A phenylalanine near the end of the chain, set among nonpolar residues and bordered by acidic ones, marks the binding site on our target, a LAGLIDADG homing endonuclease from Bacillaceae.

Target sequence: MSVIYNFNEWKVSGEKATPISPKGYKLLRIKTGFKIGTILYHYYVKGLSISQIKKTVARNLSLTNIRGVIKGFGKQASRESMEAYKVFMEMLKDEPETLDVIFGIK

Starting minibinder, 64 residues: PDWEEIAKHFTVRGLRLSQRLLRLLIIILRREGDPEYIADIRRFQAILDAVEIEIRRRIAAGNQ

Here is the predicted structure of the unmutated complex.
Amino acid sequence: MSVIYNFNEWKVSGEKATPISPKGYKLLRIKTGFKIGTILYHYYVKGLSISQIKKTVARNLSLTNIRGVIKGFGKQASRESMEAYKVFMEMLKDEPETLDVIFGIK
Amino acid sequence: PDWEEIAKHFTVRGLRLSQRLLRLLIIILRREGDPEYIADIRRFQAILDAVEIEIRRRIAAGNQ
């Protein structure tokens, strides 16, 4: 089942889409989902800027969304996304070579 | 890549952290439900499967 954006559940201002309802909060989380590991890897391991990340591996995400991933999300992130951030940062500290093997091939 | 062979070289902590991270990433991607992510899901699932095989192998070896 795919999750589809519904503008009745979002307030859009510039590059930011702010959820208006609980369903809107879930949709915000989904847009950053598959890119969490990739964004974190390119920022913290490869040293790319937020702008470079958007241009290469996250073209369909806003700069605000990418910055949110890098900072560990806010209260609007899903539990799974927040935990994935924490586990990634733990791996970066303790097992950086393993991260490089998993994400560095692509 | 041969992920089962690659996983044999991870530390125990690397295996456990990889398992935790990959399970979460797959859940997040599947929630999206977009066919565009099927290849990414399959890639992460293959890595996770290899990691879980190696974890089971080490547990079995330690339980002998």

Every structure and binding effect here is computed, and none is an experimental finding. The binder lays its second helix across the site, with its first and third helices at the edges. All mutations are in the binder, and each round builds on the best design so far.

## Round 1: Arginines to lysines

Arg13 forms salt bridges with target Glu90 and Asp94, and Arg31 with target Glu80. What affinity change is expected when both become Lys? None to speak of, so the starting design stays. Only the Glu90 pairing is lost, suggesting that either positive side chain serves.

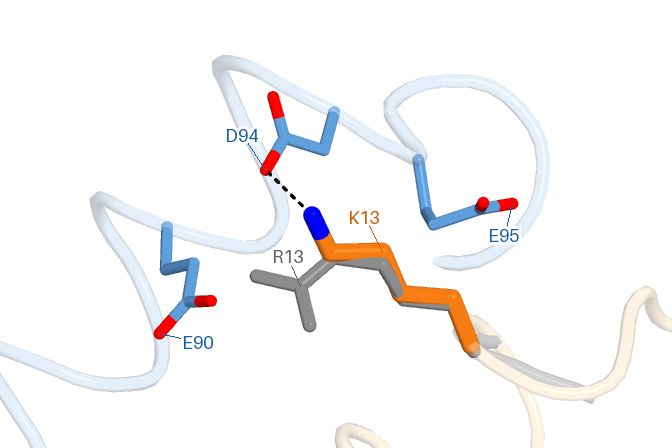
Arg13 (gray) to Lys (orange), beside target Glu90, Asp94 and Glu95 (blue). Throughout, dashed lines are the polar contacts of just the one model drawn; the text counts only contacts that most of the models share.

## Round 2: Ser18

Ser18 grazes target Met91, Thr98 and Ile102. Would you agree that Ser18 to Asn makes a better binder? The prediction disagrees: binding is far worse, with no reliable placement on the target. There is probably too little room for the larger amide.

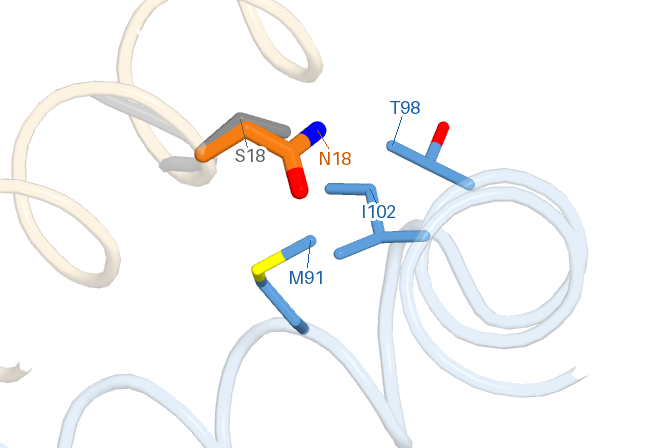
Ser18 to Asn, overlaid on the earlier pose near target Met91, Thr98 and Ile102.

## Round 3: Leu21, Arg31 and Tyr37

Leu21 nestles among target Ala84, Phe88, Met91 and Phe103, Arg31 pairs with target Glu80, and Tyr37 rests on target Phe34. Is binding impaired by Leu21 to Trp, Arg31 to Leu and Tyr37 to Phe? Yes, predicted binding falls sharply. No dependable complex emerges to show which mutation is responsible.

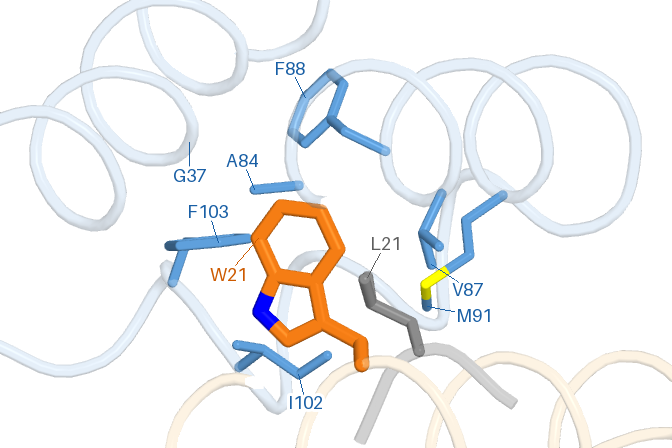
Leu21 to Trp among target Ala84, Phe88, Met91 and Phe103.

## Round 4: Leu21 alone

Does Leu21 to Trp alone, in that same nonpolar pocket, leave affinity intact? No, predicted affinity drops steeply. Trp hydrogen-bonds to the backbone of target Ala84, but the binder shifts, and its Leu25 and Phe44 lose hold of target Phe103. The large ring appears to displace its neighbours.

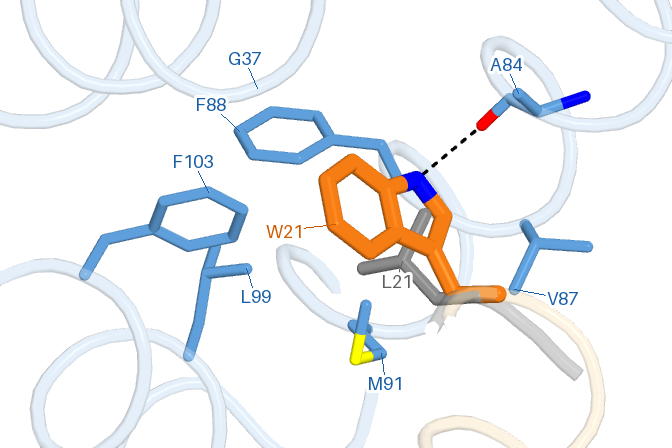
Leu21 to Trp with target Gly37, Ala84, Val87, Phe88, Met91 and Phe103.

## Round 5: Leu21 and Asp40

Unlike Leu21 in its pocket, Asp40 has no lasting target contact. How would a binder carrying Leu21 to Arg and Asp40 to Thr fare? Far worse, by prediction, and its position is uncertain. Burying a charge is the likely cost, though neither mutation is tested alone.

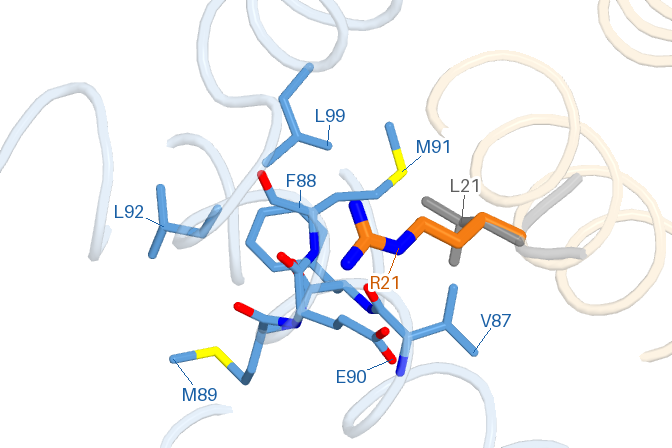
Leu21 to Arg, overlaid on the earlier pose near target Val87, Phe88 and Met91.

## Round 6: Leu24 and Arg31

Leu24 lies against target Glu80, Glu83 and Ala84, near Arg31's salt bridge. What affinity change is expected from Leu24 to Ala with Arg31 to Lys? Essentially none, and neither is kept. The bridge survives, and the binder shifts to bring Leu17 and Leu21 onto target Val87, perhaps offsetting the lost bulk.

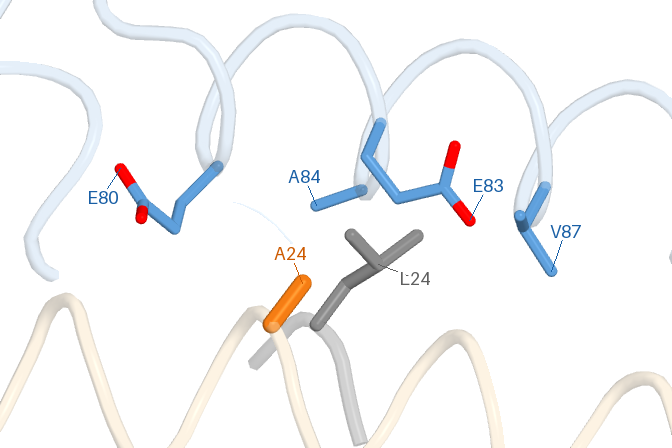
Leu24 to Ala beside target Glu80, Glu83, Ala84 and Val87.

## Round 7: Leu25 and Arg43

Leu25 touches target Phe103, while Arg43 hydrogen-bonds to the backbone of target Ile102. Would you agree that Leu25 to Arg with Arg43 to Trp improves binding? The model rates it far worse and finds no convincing complex. Charge against a nonpolar patch and a lost hydrogen bond could both contribute.

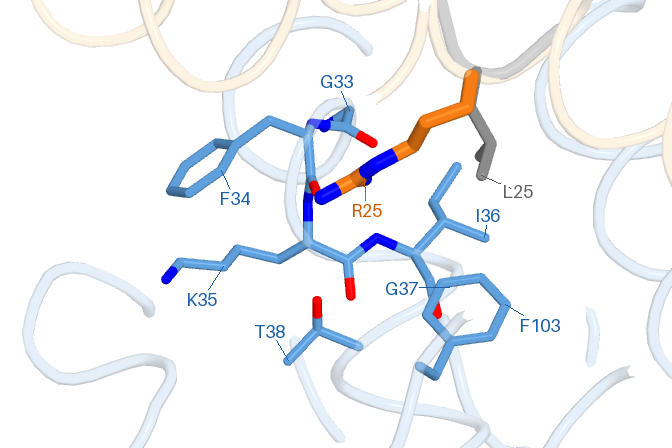
Leu25 to Arg, overlaid on the earlier pose near target Phe34, Gly37 and Phe103.

## Round 8: Phe10, Leu21 and Asp34

Phe10 covers target Thr98 and Val101, Leu21 fills its pocket, and Asp34 makes no consistent contact. Do Phe10 to Met, Leu21 to His and Asp34 to Asn impair binding? Yes, severely in the prediction, which yields no trustworthy arrangement. Polar histidine may suit the pocket poorly.

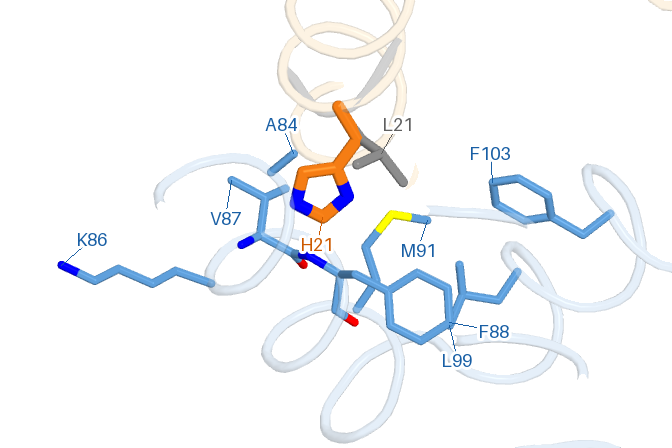
Leu21 to His, overlaid on the earlier pose near target Ala84, Phe88 and Met91.

## Round 9: Phe10, Leu24 and Arg31

Phe10 sits on target Thr98 and Val101, while Leu24 and Arg31 meet target Glu80. Does affinity survive Phe10 to Ser, Leu24 to Arg and Arg31 to Tyr? No, computed affinity plunges. Without a reliable structure, we can only suspect that both ends of the interface loosen.

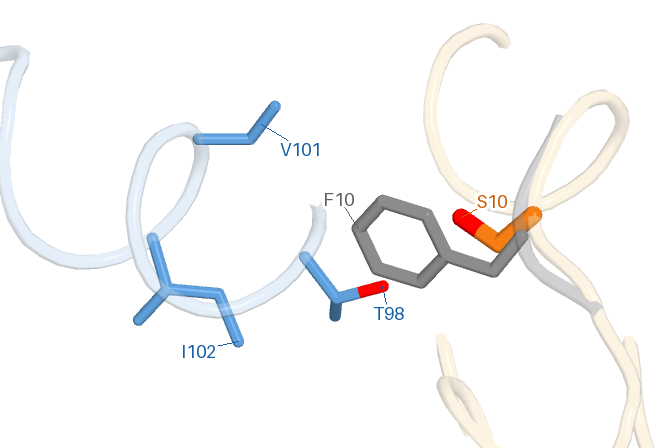
Phe10 to Ser, overlaid on the earlier pose near target Thr98, Val101 and Ile102.

## Round 10: Ile28 and Tyr37

Ile28 fits against target Gly33, Glu80 and Ser81, and Tyr37 against target Phe34. How would Ile28 to Lys with Tyr37 to Phe fare? Far worse, the model predicts. The binder shifts, Lys28 hydrogen-bonds to target Ser81, and Phe37 touches target Phe34 and Lys35. A hydrogen bond seems a poor exchange for isoleucine's snug fit.

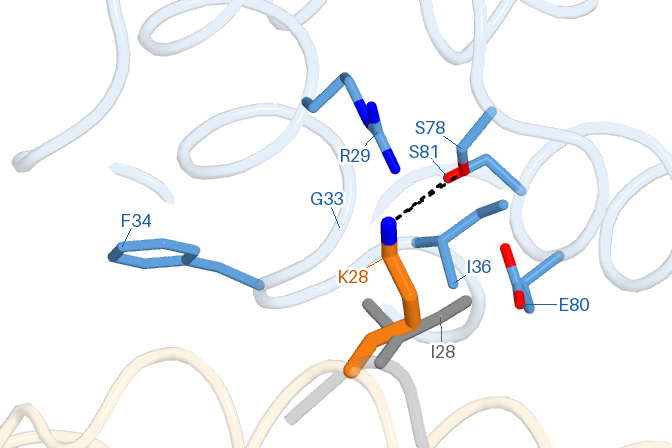
Ile28 to Lys near target Gly33, Glu80 and Ser81.

## Round 11: Leu17, Leu21 and Arg43

Leu17 lies on target Glu90 and Met91, a turn from Leu21's pocket, and Arg43 holds the target backbone. What is expected of Leu17 to Lys, Leu21 to Tyr and Arg43 to Tyr? A large decrease in predicted affinity, with no settled binding mode. Tyr21 may crowd the pocket.

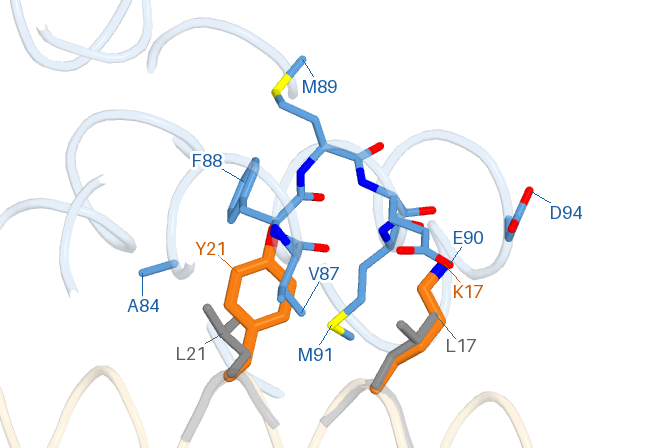
Leu21 to Tyr and Leu17 to Lys, overlaid on the earlier pose near target Phe88, Glu90 and Met91.

## Round 12: Phe10, Leu17 and Leu21

Phe10 contacts target Thr98 and Val101, and Leu17 and Leu21 share target Met91. Would you agree that Phe10 to Leu, Leu17 to Met and Leu21 to Gln strengthen binding? The prediction is far worse, with no credible placement. The first two stay nonpolar, making glutamine the chief suspect.

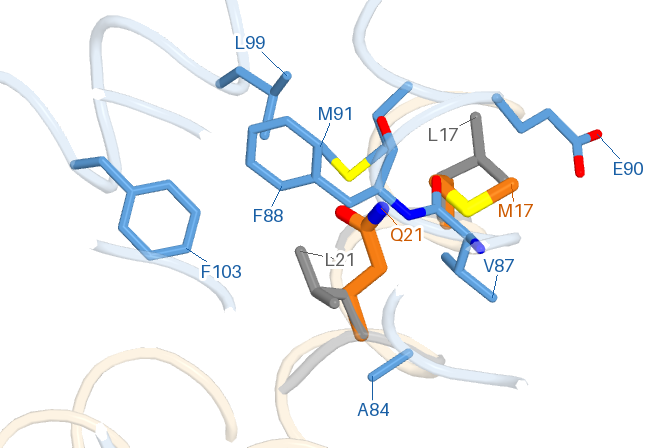
Leu21 to Gln and Leu17 to Met, overlaid on the earlier pose near target Phe88, Met91 and Phe103.

## Round 13: Tyr37

Tyr37 leans on target Phe34. Is binding impaired by Tyr37 to Gln? Not at all: predicted binding improves, and this becomes the best design so far. Gln keeps that contact and binder Pro1 reaches target Ile105, though these contacts do not clearly explain the gain.

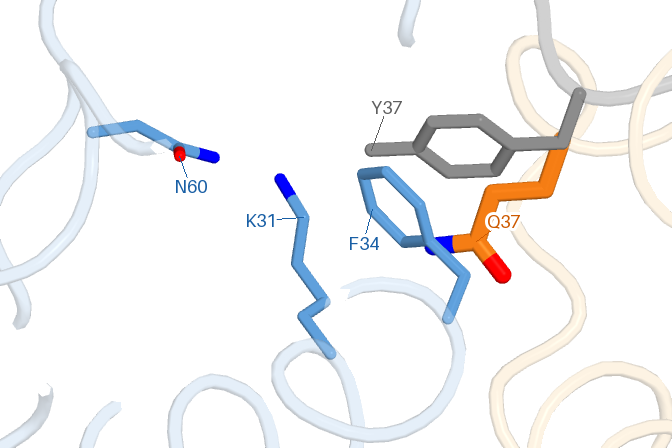
Tyr37 to Gln near target Lys31, Phe34 and Asn60.

## Round 14: Pro1 and Arg20

Pro1 touches target Ile105, while Arg20 bridges target Glu83 and Glu90 and rests on Val87. Do Pro1 to Trp and Arg20 to Leu leave affinity intact? Yes, predicted affinity is about equal, and neither is adopted. Trp1 retains its contact and Leu20 meets target Phe7 and Val87, perhaps compensating for the salt bridges.

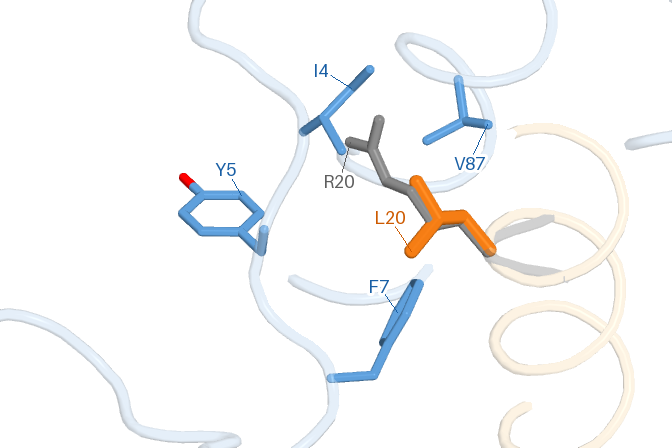
Arg20 to Leu near target Phe7 and Val87, with the old binder overlaid on the new pose.

## Round 15: Asp34 and Phe44

Asp34, in a loop, now skims target Lys31, and Phe44 presses on target Phe103. How would Asp34 to Lys with Phe44 to Tyr fare? Better, by prediction, and both carry forward. Tyr44 keeps the aromatic contact, while Lys34 only brushes target Trp10, Leu27, Leu28, Lys31 and Thr32. The contacts leave the cause unclear.

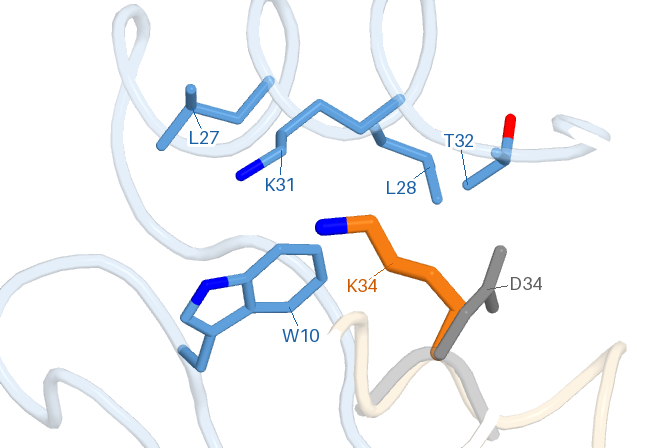
Asp34 to Lys near target Trp10, Leu27 and Lys31, with the old binder overlaid on the new pose.

## Round 16: Leu17 and Arg43

Leu17 touches target Glu90 and Met91, and Arg43 now bonds to the backbone of target Ile102 and Ile105. What affinity change is expected from Leu17 to Phe with Arg43 to Met? A decrease, so both are dropped. Phe17 also reaches target Asp94 and Glu95, but Met43 holds nothing steadily and binder Arg13 loses its bridge to target Glu90. The lost polar bonds may outweigh the extra packing.

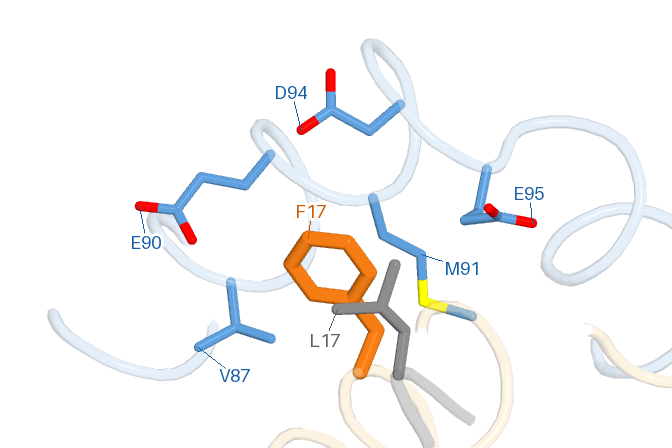
Leu17 to Phe beside target Glu90, Met91, Asp94 and Glu95.

## Round 17: Leu24, Leu29 and Gln37

Leu24 contacts target Glu80, Glu83 and Ala84, while Leu29 and Gln37 now only graze target Phe34. Would you agree that Leu24 to Ala, Leu29 to Gly and Gln37 to Tyr make a better binder? The prediction agrees, and all three are kept.

Ala24 retains its partners, Gly29 remains marginal, and Tyr37 settles on target Phe34. Binder Leu17 and Leu21 gain target Val87, as in round 6, so alanine may allow closer seating. That round brought no gain, however, and tyrosine earlier lost to glutamine, so credit belongs to the combination.

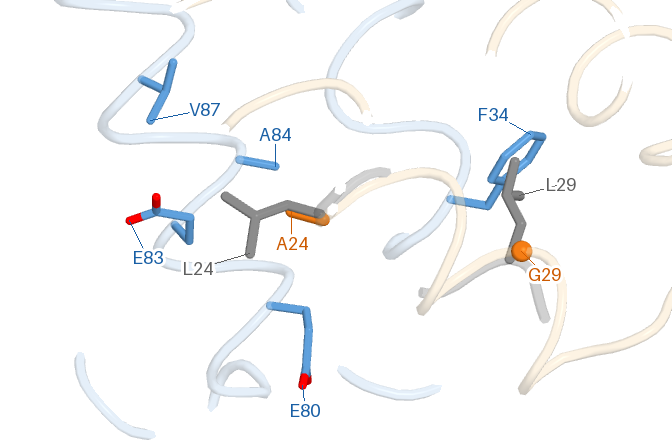
Leu24 to Ala and Leu29 to Gly near target Phe34, Glu80, Ala84 and Val87.

## What this target wants

The best design overall comes from round 17 and is predicted to bind far better than the start. It carries Leu24 to Ala, Leu29 to Gly, Asp34 to Lys and Phe44 to Tyr.

Final sequence: PDWEEIAKHFTVRGLRLSQRLLRALIIIGRREGKPEYIADIRRYQAILDAVEIEIRRRIAAGNQ

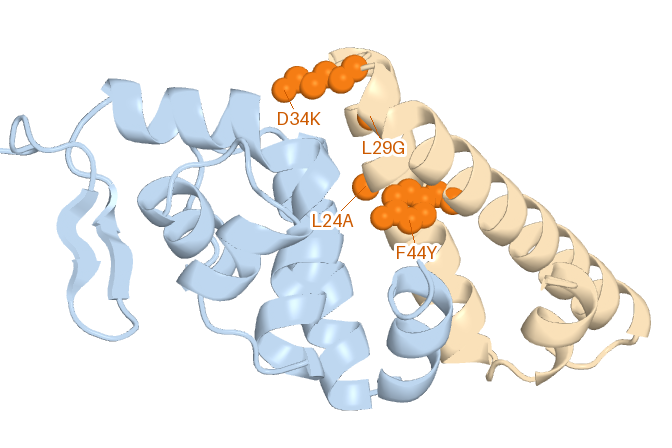
The final complex, with the target pale blue, the binder pale orange and side chains that differ from the start as orange spheres.

The predictions favor aliphatic side chains along the binder's second helix: Leu17 and Leu21 on target Val87 and Met91, Leu25 on target Phe103, and Ile28 against target Gly33. Position 18 appears to need a small residue, and position 24 accepts one. Aromatics flank this strip, with Phe10 on target Thr98 and Val101, Tyr37 on target Phe34, and Tyr44 on target Phe34 and Phe103. Position 37 also takes glutamine.

At the rim, the predictions favor Arg or Lys at binder positions 13 and 31, facing the target's acids, and Arg43 reaching its backbone. They disfavor Asn at 18 and Trp at 21. On the less direct evidence of combined mutations, they also argue against polar or charged residues at 21, 25 and 28.